User: Which surface does this nanobody cover on its target, a DUF2087 domain-containing protein from Lactobacillus?

Target: MENKELLMRYIDADGVVKVWPGKAKNRLMILQYLATKFEPVKKYSEQEVNLILMRYVADYVTRRRDLIENHLLKRTDDGRIYWLNEEN

Starting nanobody: QVQLVESGGGLVQAGGSLRLSCAASGSISSKRAMGWYRQAPGKQRELVAAISRSGSTDYGDFVKGRFTISRGNAKNTVYLQMNSLSVEDTAVYYCAAWLFDNIDLPPAYWGQGTQVTVSS

Predicted structure:
């Protein structure tokens, strides 16, 4: 069962993250939510990642970095290619 | 690439039973939640059943004990046993897999769907 009430604390009806959580477990949940916006197998440029994220969060550069640091996305060392980490 | 292939759908009389199967291929890990959604014409897609990697289950309220989800982790297969079917259960049933072991998030992988039609 999807828990819409817990998600609605941080995410509005349009799917936009309005509140950045204070607790680490809730932050991870929001980052996992953002990760679900990427298609499996597909490769993205950094700009394509930004375009996806800006639909859902205002501070998309910081969240993009968070997604890499939490191993939800992967990228090349030069930052040219990003993809969803499917080995979680 | 992850692929989910459903089978077992079809036509059944009210009061009858069906067993749906979903075989996962590709890199799906036994560490992921898997489950079933359904969508009837003109209605939103809704959760039927989900099963976590540890075997914990969750069901949509409409199931009311009639359906049972189970998992063969060694084969990356999930099953949905549907008993006491009624016309309201008529829908396309989709196998789903999550990117994470958290069913509160949307699934990341979807099968093509299998039609279940319950006749009176």
């Amino acid at each position: 069962m999807e828990n819409k009430e817990l998600l609605m604390r941080y995410i509005d009806a349009d799917g936009v993250v309005k509140v950045w959580p204070g607790k680490a477990k809730n932050r991870l949940m929001i980052l996992q939510y953002l990760a679900t916006k990427f298609e499996p197998v597909k490769k993205y440029s950094e700009q394509e990642v930004n375009l996806i994220l800006m639909r859902y969060v205002a501070d998309y550069v910081t969240r993009r970095r968070d997604l890499i640091e939490n191993h939800l996305l992967k990228r090349t060392d030069d930052g040219r290619i990003y993809w969803l980490n499917e080995e979680n | 690439q992850v692929q989910l292939v459903e089978s077992g759908g079809g036509l059944v009389q009210a009061g009858g039973s069906l067993r749906l199967s979903c075989a996962a291929s590709g890199s799906i890990s036994s560490k992921r939640a898997m489950g079933w959604y359904r969508q009837a014409p003109g209605k939103q897609r809704e959760l039927v059943a989900a099963i976590s990697r540890s075997g914990s289950t969750d069901y949509g309220d409409f199931v009311k004990g009639r359906f049972t989800i189970s998992r063969g982790n060694a084969k990356n297969t999930v099953y949905l046993q549907m008993n006491s079917l009624s016309v309201e259960d008529t829908a396309v049933y989709y196998c789903a897999a999550w990117l994470f072991d958290n069913i509160d998030l949307p699934p990341a992988y979807w099968g093509q769907g299998t039609q279940v039609t319950v006749s009176s």

Model: It covers a helical face and the neighbouring strand and loops, near both ends of the target chain, mostly using CDR3. All structures and binding outcomes here are computed predictions, not measurements. Numbering is sequential along each chain, with no antibody scheme.

User: The binder's Arg32, in CDR1, hydrogen-bonds to target Glu86's backbone, while Phe100, in CDR3, rests against target Gln32, Ala35, Leu72 and Asn88. Would Arg32Tyr/Phe100Tyr hurt binding?

Model: No, likely no real effect, so the start remains the best design so far. Both tyrosines keep the old contacts, and binder Leu99 reaches target Glu86.

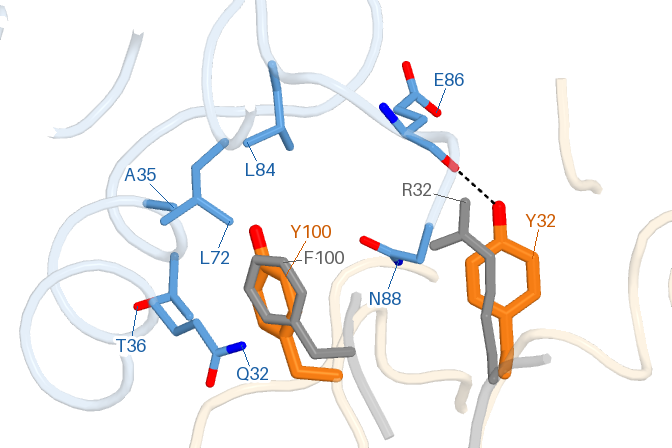
Arg32Tyr/Phe100Tyr, with old side chains gray, new ones orange and target residues, including Gln32, Leu72 and Glu86, blue. Dashes in these pictures mark polar contacts in a single prediction; only those that persist from model to model count as bonds in the text.

User: In CDR3, Asp104 touches target Asn3 and bonds to its backbone, while Tyr109 meets target Pro40 and hydrogen-bonds to Glu86. Does Asp104Gly/Tyr109His help or hurt?

Model: It's predicted to hurt. No reliable pose emerges. Both side chains shrink and may lose contact, but neither can be singled out.

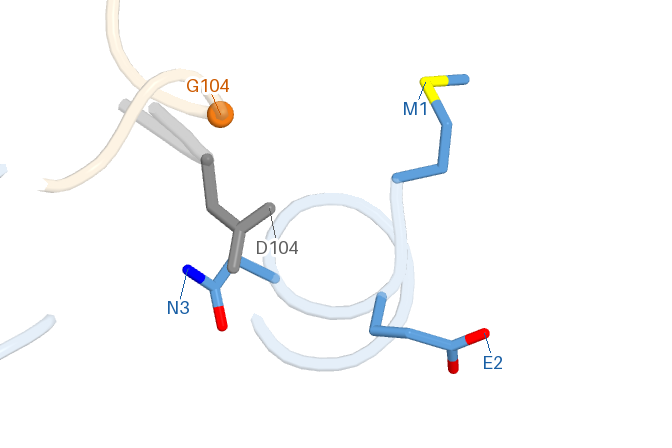
Asp104Gly beside target Met1, Glu2 and Asn3.

User: CDR3's Leu105 lies against target Gln32 and Tyr33, sharing Gln32 with binder Phe100. If Phe100Gln/Leu105Gln were the only difference, would binding remain the same?

Model: No, predicted binding falls sharply, and the nanobody's placement becomes uncertain. Polar amides probably replace these hydrophobic groups poorly against the helix.

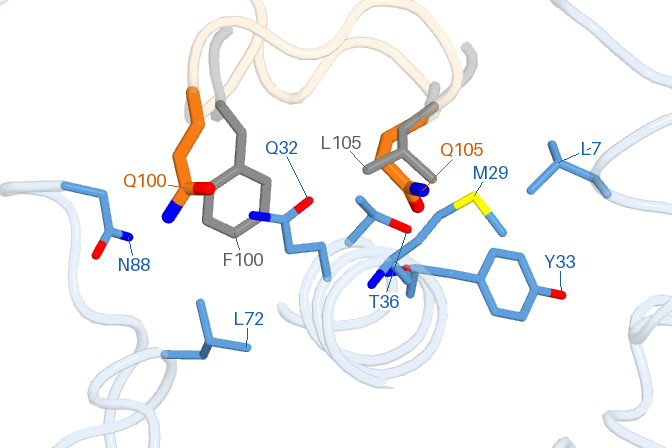
Phe100Gln/Leu105Gln laid onto the earlier pose, near target Gln32, Tyr33 and Leu72.

User: CDR3's Leu99 contacts Leu84 on the target's strand. Does Leu99Met undermine what the design does well?

Model: Yes, severely, in the prediction, with no dependable pose. Branched leucine may fit there in a way that longer, more flexible methionine cannot.

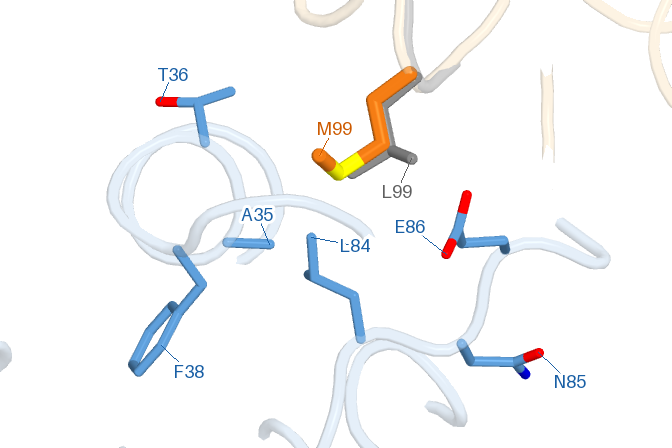
Leu99Met near target Ala35, Thr36 and Leu84.

User: Would Phe100Tyr alone hurt, given that ring's contacts with target Gln32, Ala35, Leu72 and Asn88?

Model: No, it should help, actually, and it is carried forward. Those contacts persist, and binder Asp104 now touches target Lys4 and bonds to its backbone. A hydroxyl may suit the ring's partly polar surroundings. This suggests Arg32Tyr offsets the benefit in the first step.

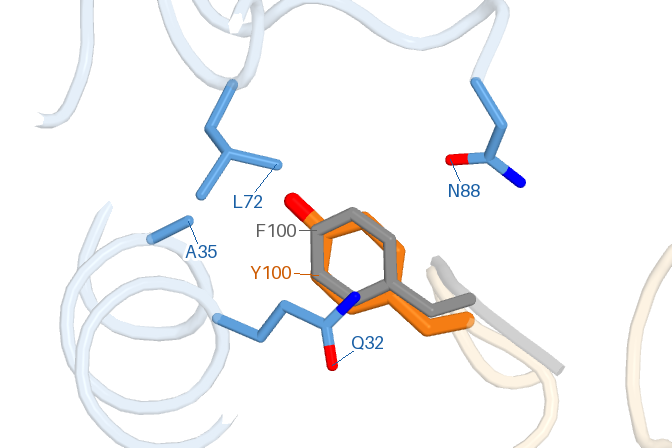
Phe100Tyr among target Gln32, Ala35, Leu72 and Asn88.

User: Binder Tyr109 still leans on target Pro40 and bonds to Glu86. Does Tyr109Val help or hurt?

Model: It hurts predicted binding badly. The pose is unresolved, but valine has neither ring nor hydroxyl, so it probably cannot bridge those loop residues.

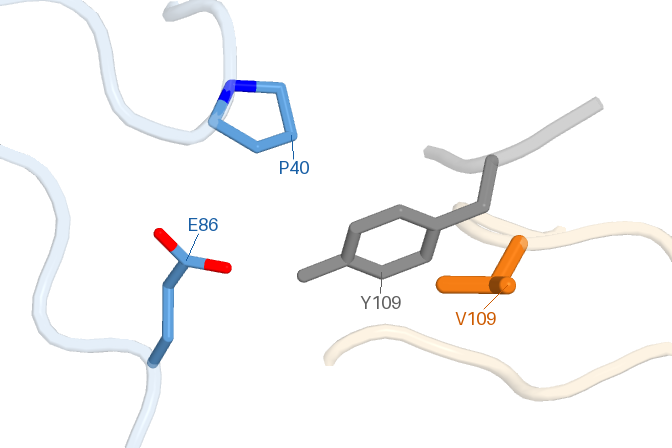
Tyr109Val with target Pro40 and Glu86.

User: Binder Arg32 bonds to target Glu86's backbone, and binder Asp104 contacts target Asn3 and Lys4. With Arg32Lys/Asp104Tyr as the only difference, would binding stay the same?

Model: No, it's expected to increase, making this the best design so far. Lysine keeps the backbone bond, and binder Leu99 picks up target Glu86. Tyr104 loses aspartate's bond to the Lys4 backbone but lies against both target residues, perhaps covering them better with its ring. This step alone cannot divide the credit.

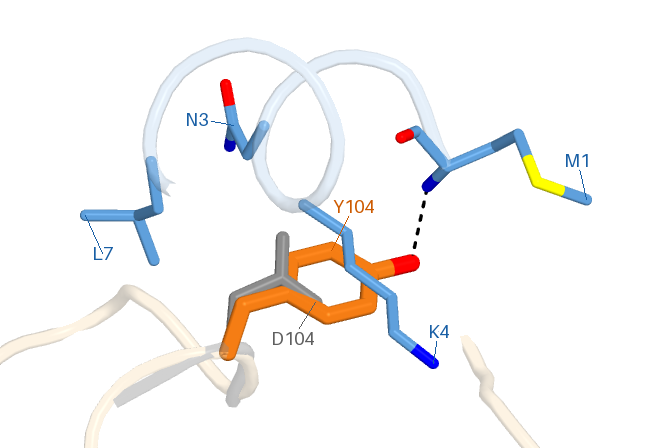
Asp104Tyr beside target Met1, Asn3, Lys4 and Leu7.

User: CDR3's Trp98 has no lasting contact with the target. Does Trp98Gly undermine the design?

Model: No, it's predicted to build on it, and the substitution stays. Glycine makes no steady contact either, while binder Leu99 trades target Glu86 for Thr36. Removing bulk may let the loop settle differently, though the contacts don't establish why it helps.

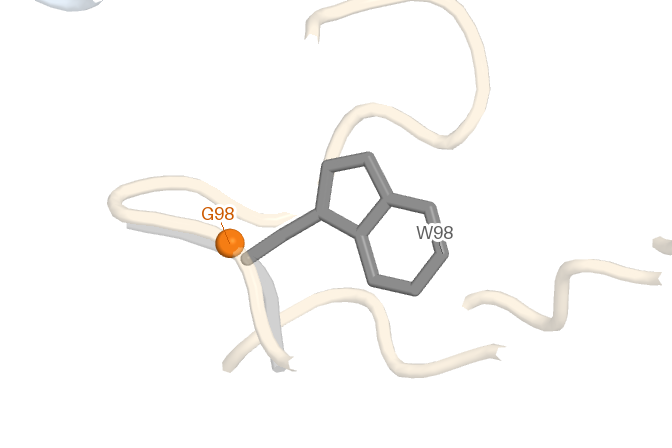
Trp98Gly, with no target residue close enough to draw.

User: Binder Tyr100 sits against target Gln32, Ala35, Leu72 and Asn88, and binder Tyr109 spans target Pro40 and Glu86. Would Tyr100Asn/Tyr109Trp hurt?

Model: Yes, it's predicted to hurt greatly. Asparagine retains only Gln32, and tryptophan touches both its partners without the hydrogen bond. Either loss could be responsible, and binder Leu99's new contact with target Ala35 apparently cannot compensate.

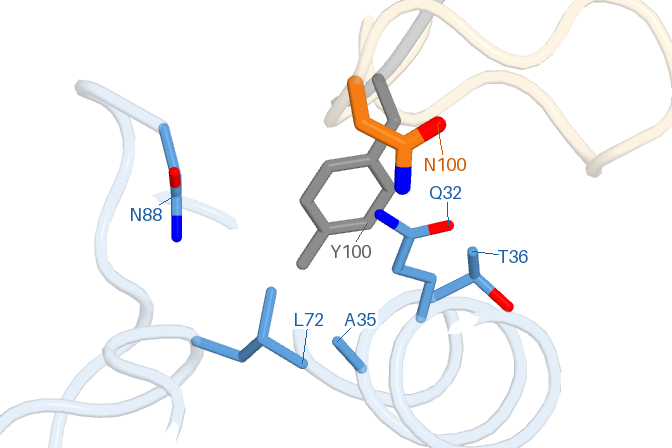
Tyr100Asn near target Gln32, Ala35, Leu72 and Asn88.

User: Does Tyr100Ser alone, facing that same patch, help or hurt?

Model: It hurts, with a large computed drop. Serine only grazes target Gln32, although binder Leu99 again gains target Ala35. A hydroxyl seems of little use without a ring to fill the space.

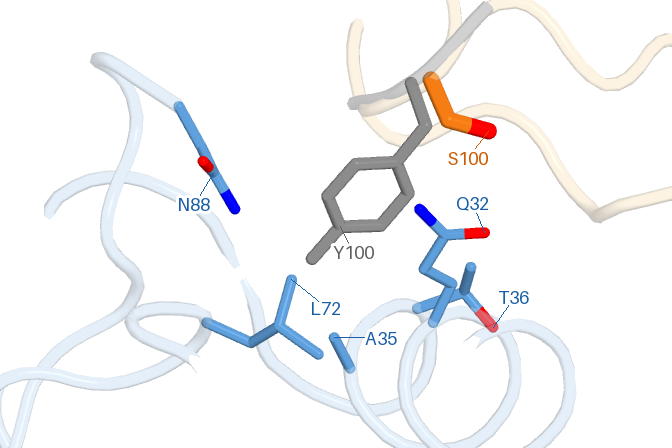
Tyr100Ser near target Gln32, Ala35, Leu72 and Asn88.

User: Binder Lys32 now just brushes target Asn88. If Lys32Arg were the only difference, would binding remain the same?

Model: Yes, it should be about the same, so lysine stays. Arginine restores the bond to target Glu86's backbone without evident benefit, which suggests Asp104Tyr supplies the gain in the earlier pair.

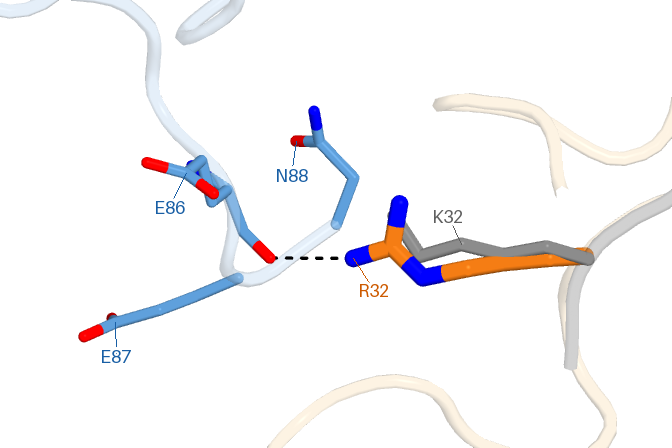
Lys32Arg beside target Glu86, Glu87 and Asn88.

User: CDR3's Ala108 and Tyr109 both touch target Pro40, with the tyrosine also bonding to Glu86. Does Ala108Met/Tyr109Ile undermine that?

Model: Yes, modelled binding is far weaker. Methionine reaches target Thr36 as well as Pro40, but isoleucine holds no steady contact, and binder Leu99 loses Thr36. The missing tyrosine is a likely cause, though methionine may also crowd Leu99.

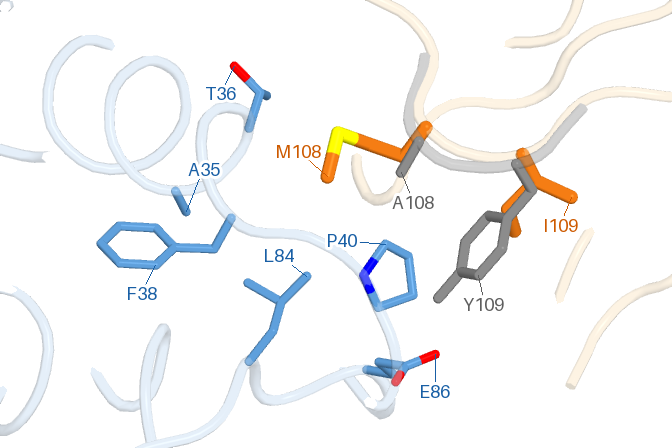
Ala108Met/Tyr109Ile near target Thr36, Pro40 and Glu86.

User: Arg53, in CDR2, makes no consistent target contact. Would Arg53Ser hurt?

Model: No, little effect is predicted, and it isn't adopted. Serine doesn't engage the target either, so this position probably lies outside the interface.

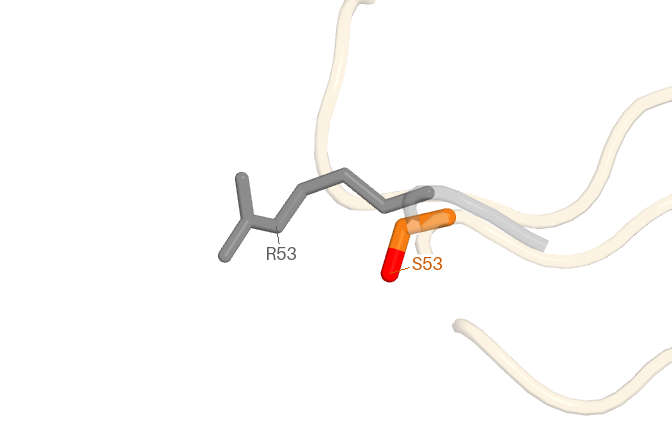
Arg53Ser, with no target residue near enough to show.

User: Binder Tyr104 covers target Asn3 and Lys4. Does Tyr104Arg help or hurt?

Model: It's expected to hurt. Arginine keeps only Asn3, and binder Leu105 loses a contact it has with target Leu7. A flexible, positive side chain may sit less comfortably than a ring beside Lys4.

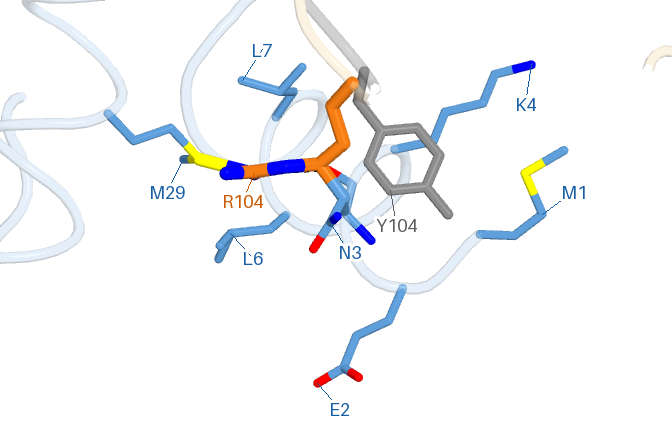
Tyr104Arg near target Asn3, Lys4 and Leu7.

User: Take that same tyrosine, plus binder Ala108 on target Pro40. Would binding be unchanged with Tyr104Lys/Ala108Gly?

Model: No, it's predicted to decrease. Lysine touches target Asn3 and Leu6 and forms a salt bridge with Glu5, but leaves Lys4. Binder Leu105 again loses target Leu7, and glycine scarcely reaches Pro40. The charge pair apparently cannot repay the lost packing.

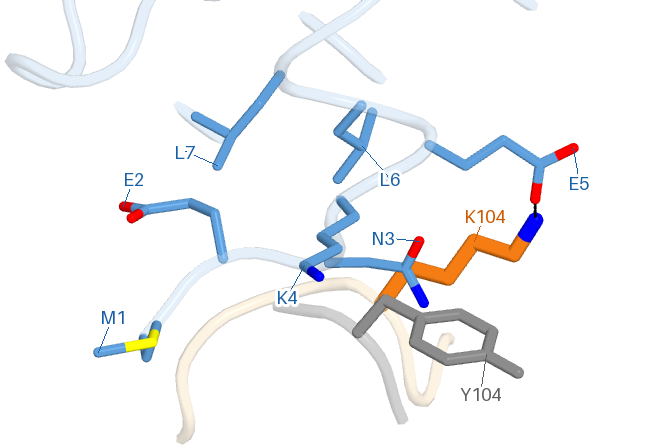
Tyr104Lys near target Asn3, Lys4, Glu5 and Leu6.

User: Does Tyr109Val undermine the best design so far, where the tyrosine still links target Pro40 and Glu86?

Model: Yes, the predicted loss is again large. Valine finds no stable contact, suggesting that gains elsewhere don't make this tyrosine dispensable.

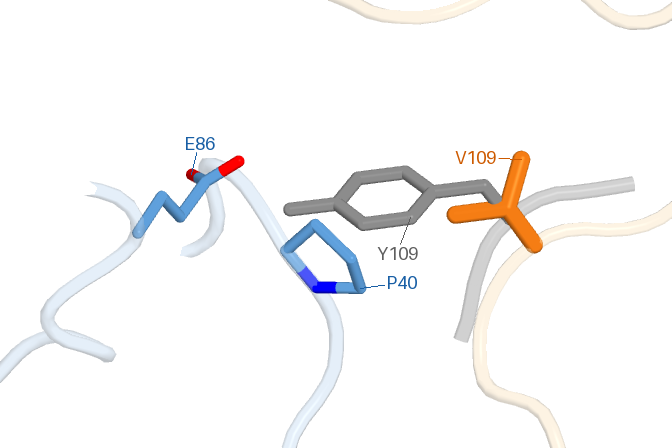
Tyr109Val beside target Pro40 and Glu86.

User: With binder Tyr104 on target Asn3 and Lys4, and binder Tyr109 on target Pro40 and Glu86, would Tyr104Trp/Tyr109Leu hurt?

Model: Yes, it's predicted to hurt a great deal. Tryptophan spreads over target Glu2, Asn3, Lys4 and Leu7 and bonds to Glu2's backbone, but leucine loses both partners. The damage probably comes from position 109, leaving tryptophan's own effect unknown.

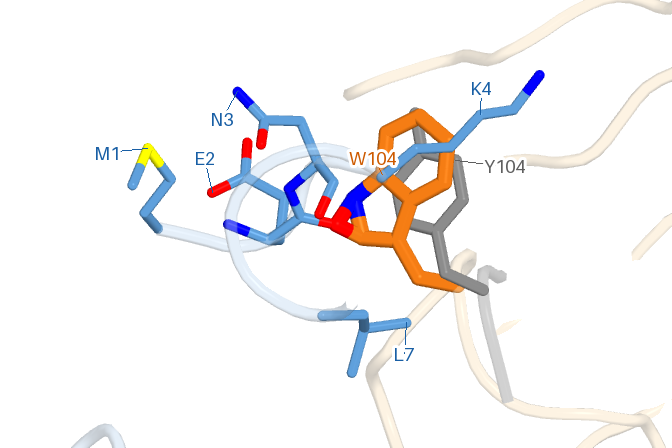
Tyr104Trp near target Glu2, Asn3, Lys4 and Leu7.

User: Which design ranks highest overall?

Model: The one carrying Arg32Lys/Trp98Gly/Phe100Tyr/Asp104Tyr. Its predicted binding is far better than the start's, and its interface is modelled with confidence.

Final nanobody: QVQLVESGGGLVQAGGSLRLSCAASGSISSKKAMGWYRQAPGKQRELVAAISRSGSTDYGDFVKGRFTISRGNAKNTVYLQMNSLSVEDTAVYYCAAGLYDNIYLPPAYWGQGTQVTVSS

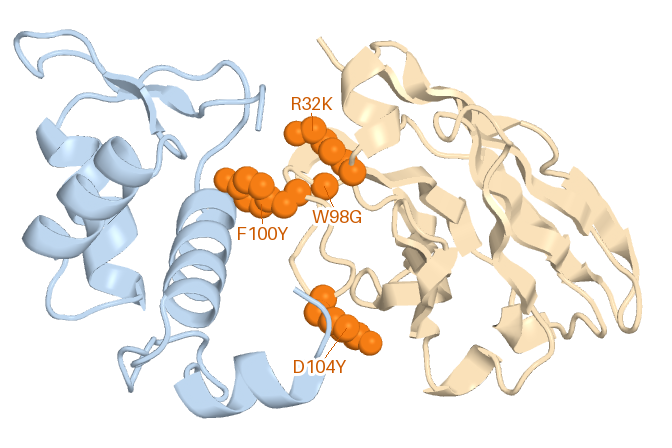
The final complex, with the target pale blue, the binder pale orange and side chains that differ from the start as orange spheres.

User: What does this target want from a binder?

Model: The predictions favor a CDR3 with three tyrosines: Tyr100 against target Gln32, Ala35, Leu72 and Asn88, Tyr104 over target Asn3 and Lys4, and Tyr109 on target Pro40, hydrogen-bonded to Glu86. Nonpolar binder residues fill in around them, with Leu99 on target Thr36 and Leu84, Leu105 on target Leu7, Gln32 and Tyr33, Pro106 on target Thr36 and Ala108 on target Pro40.

Elsewhere in the binder, they prefer glycine to tryptophan at 98, and accept lysine or arginine at 32 and arginine or serine at 53. They disfavor methionine at 99, small polar residues at 100, charged residues at 104 and aliphatic replacements for Tyr109.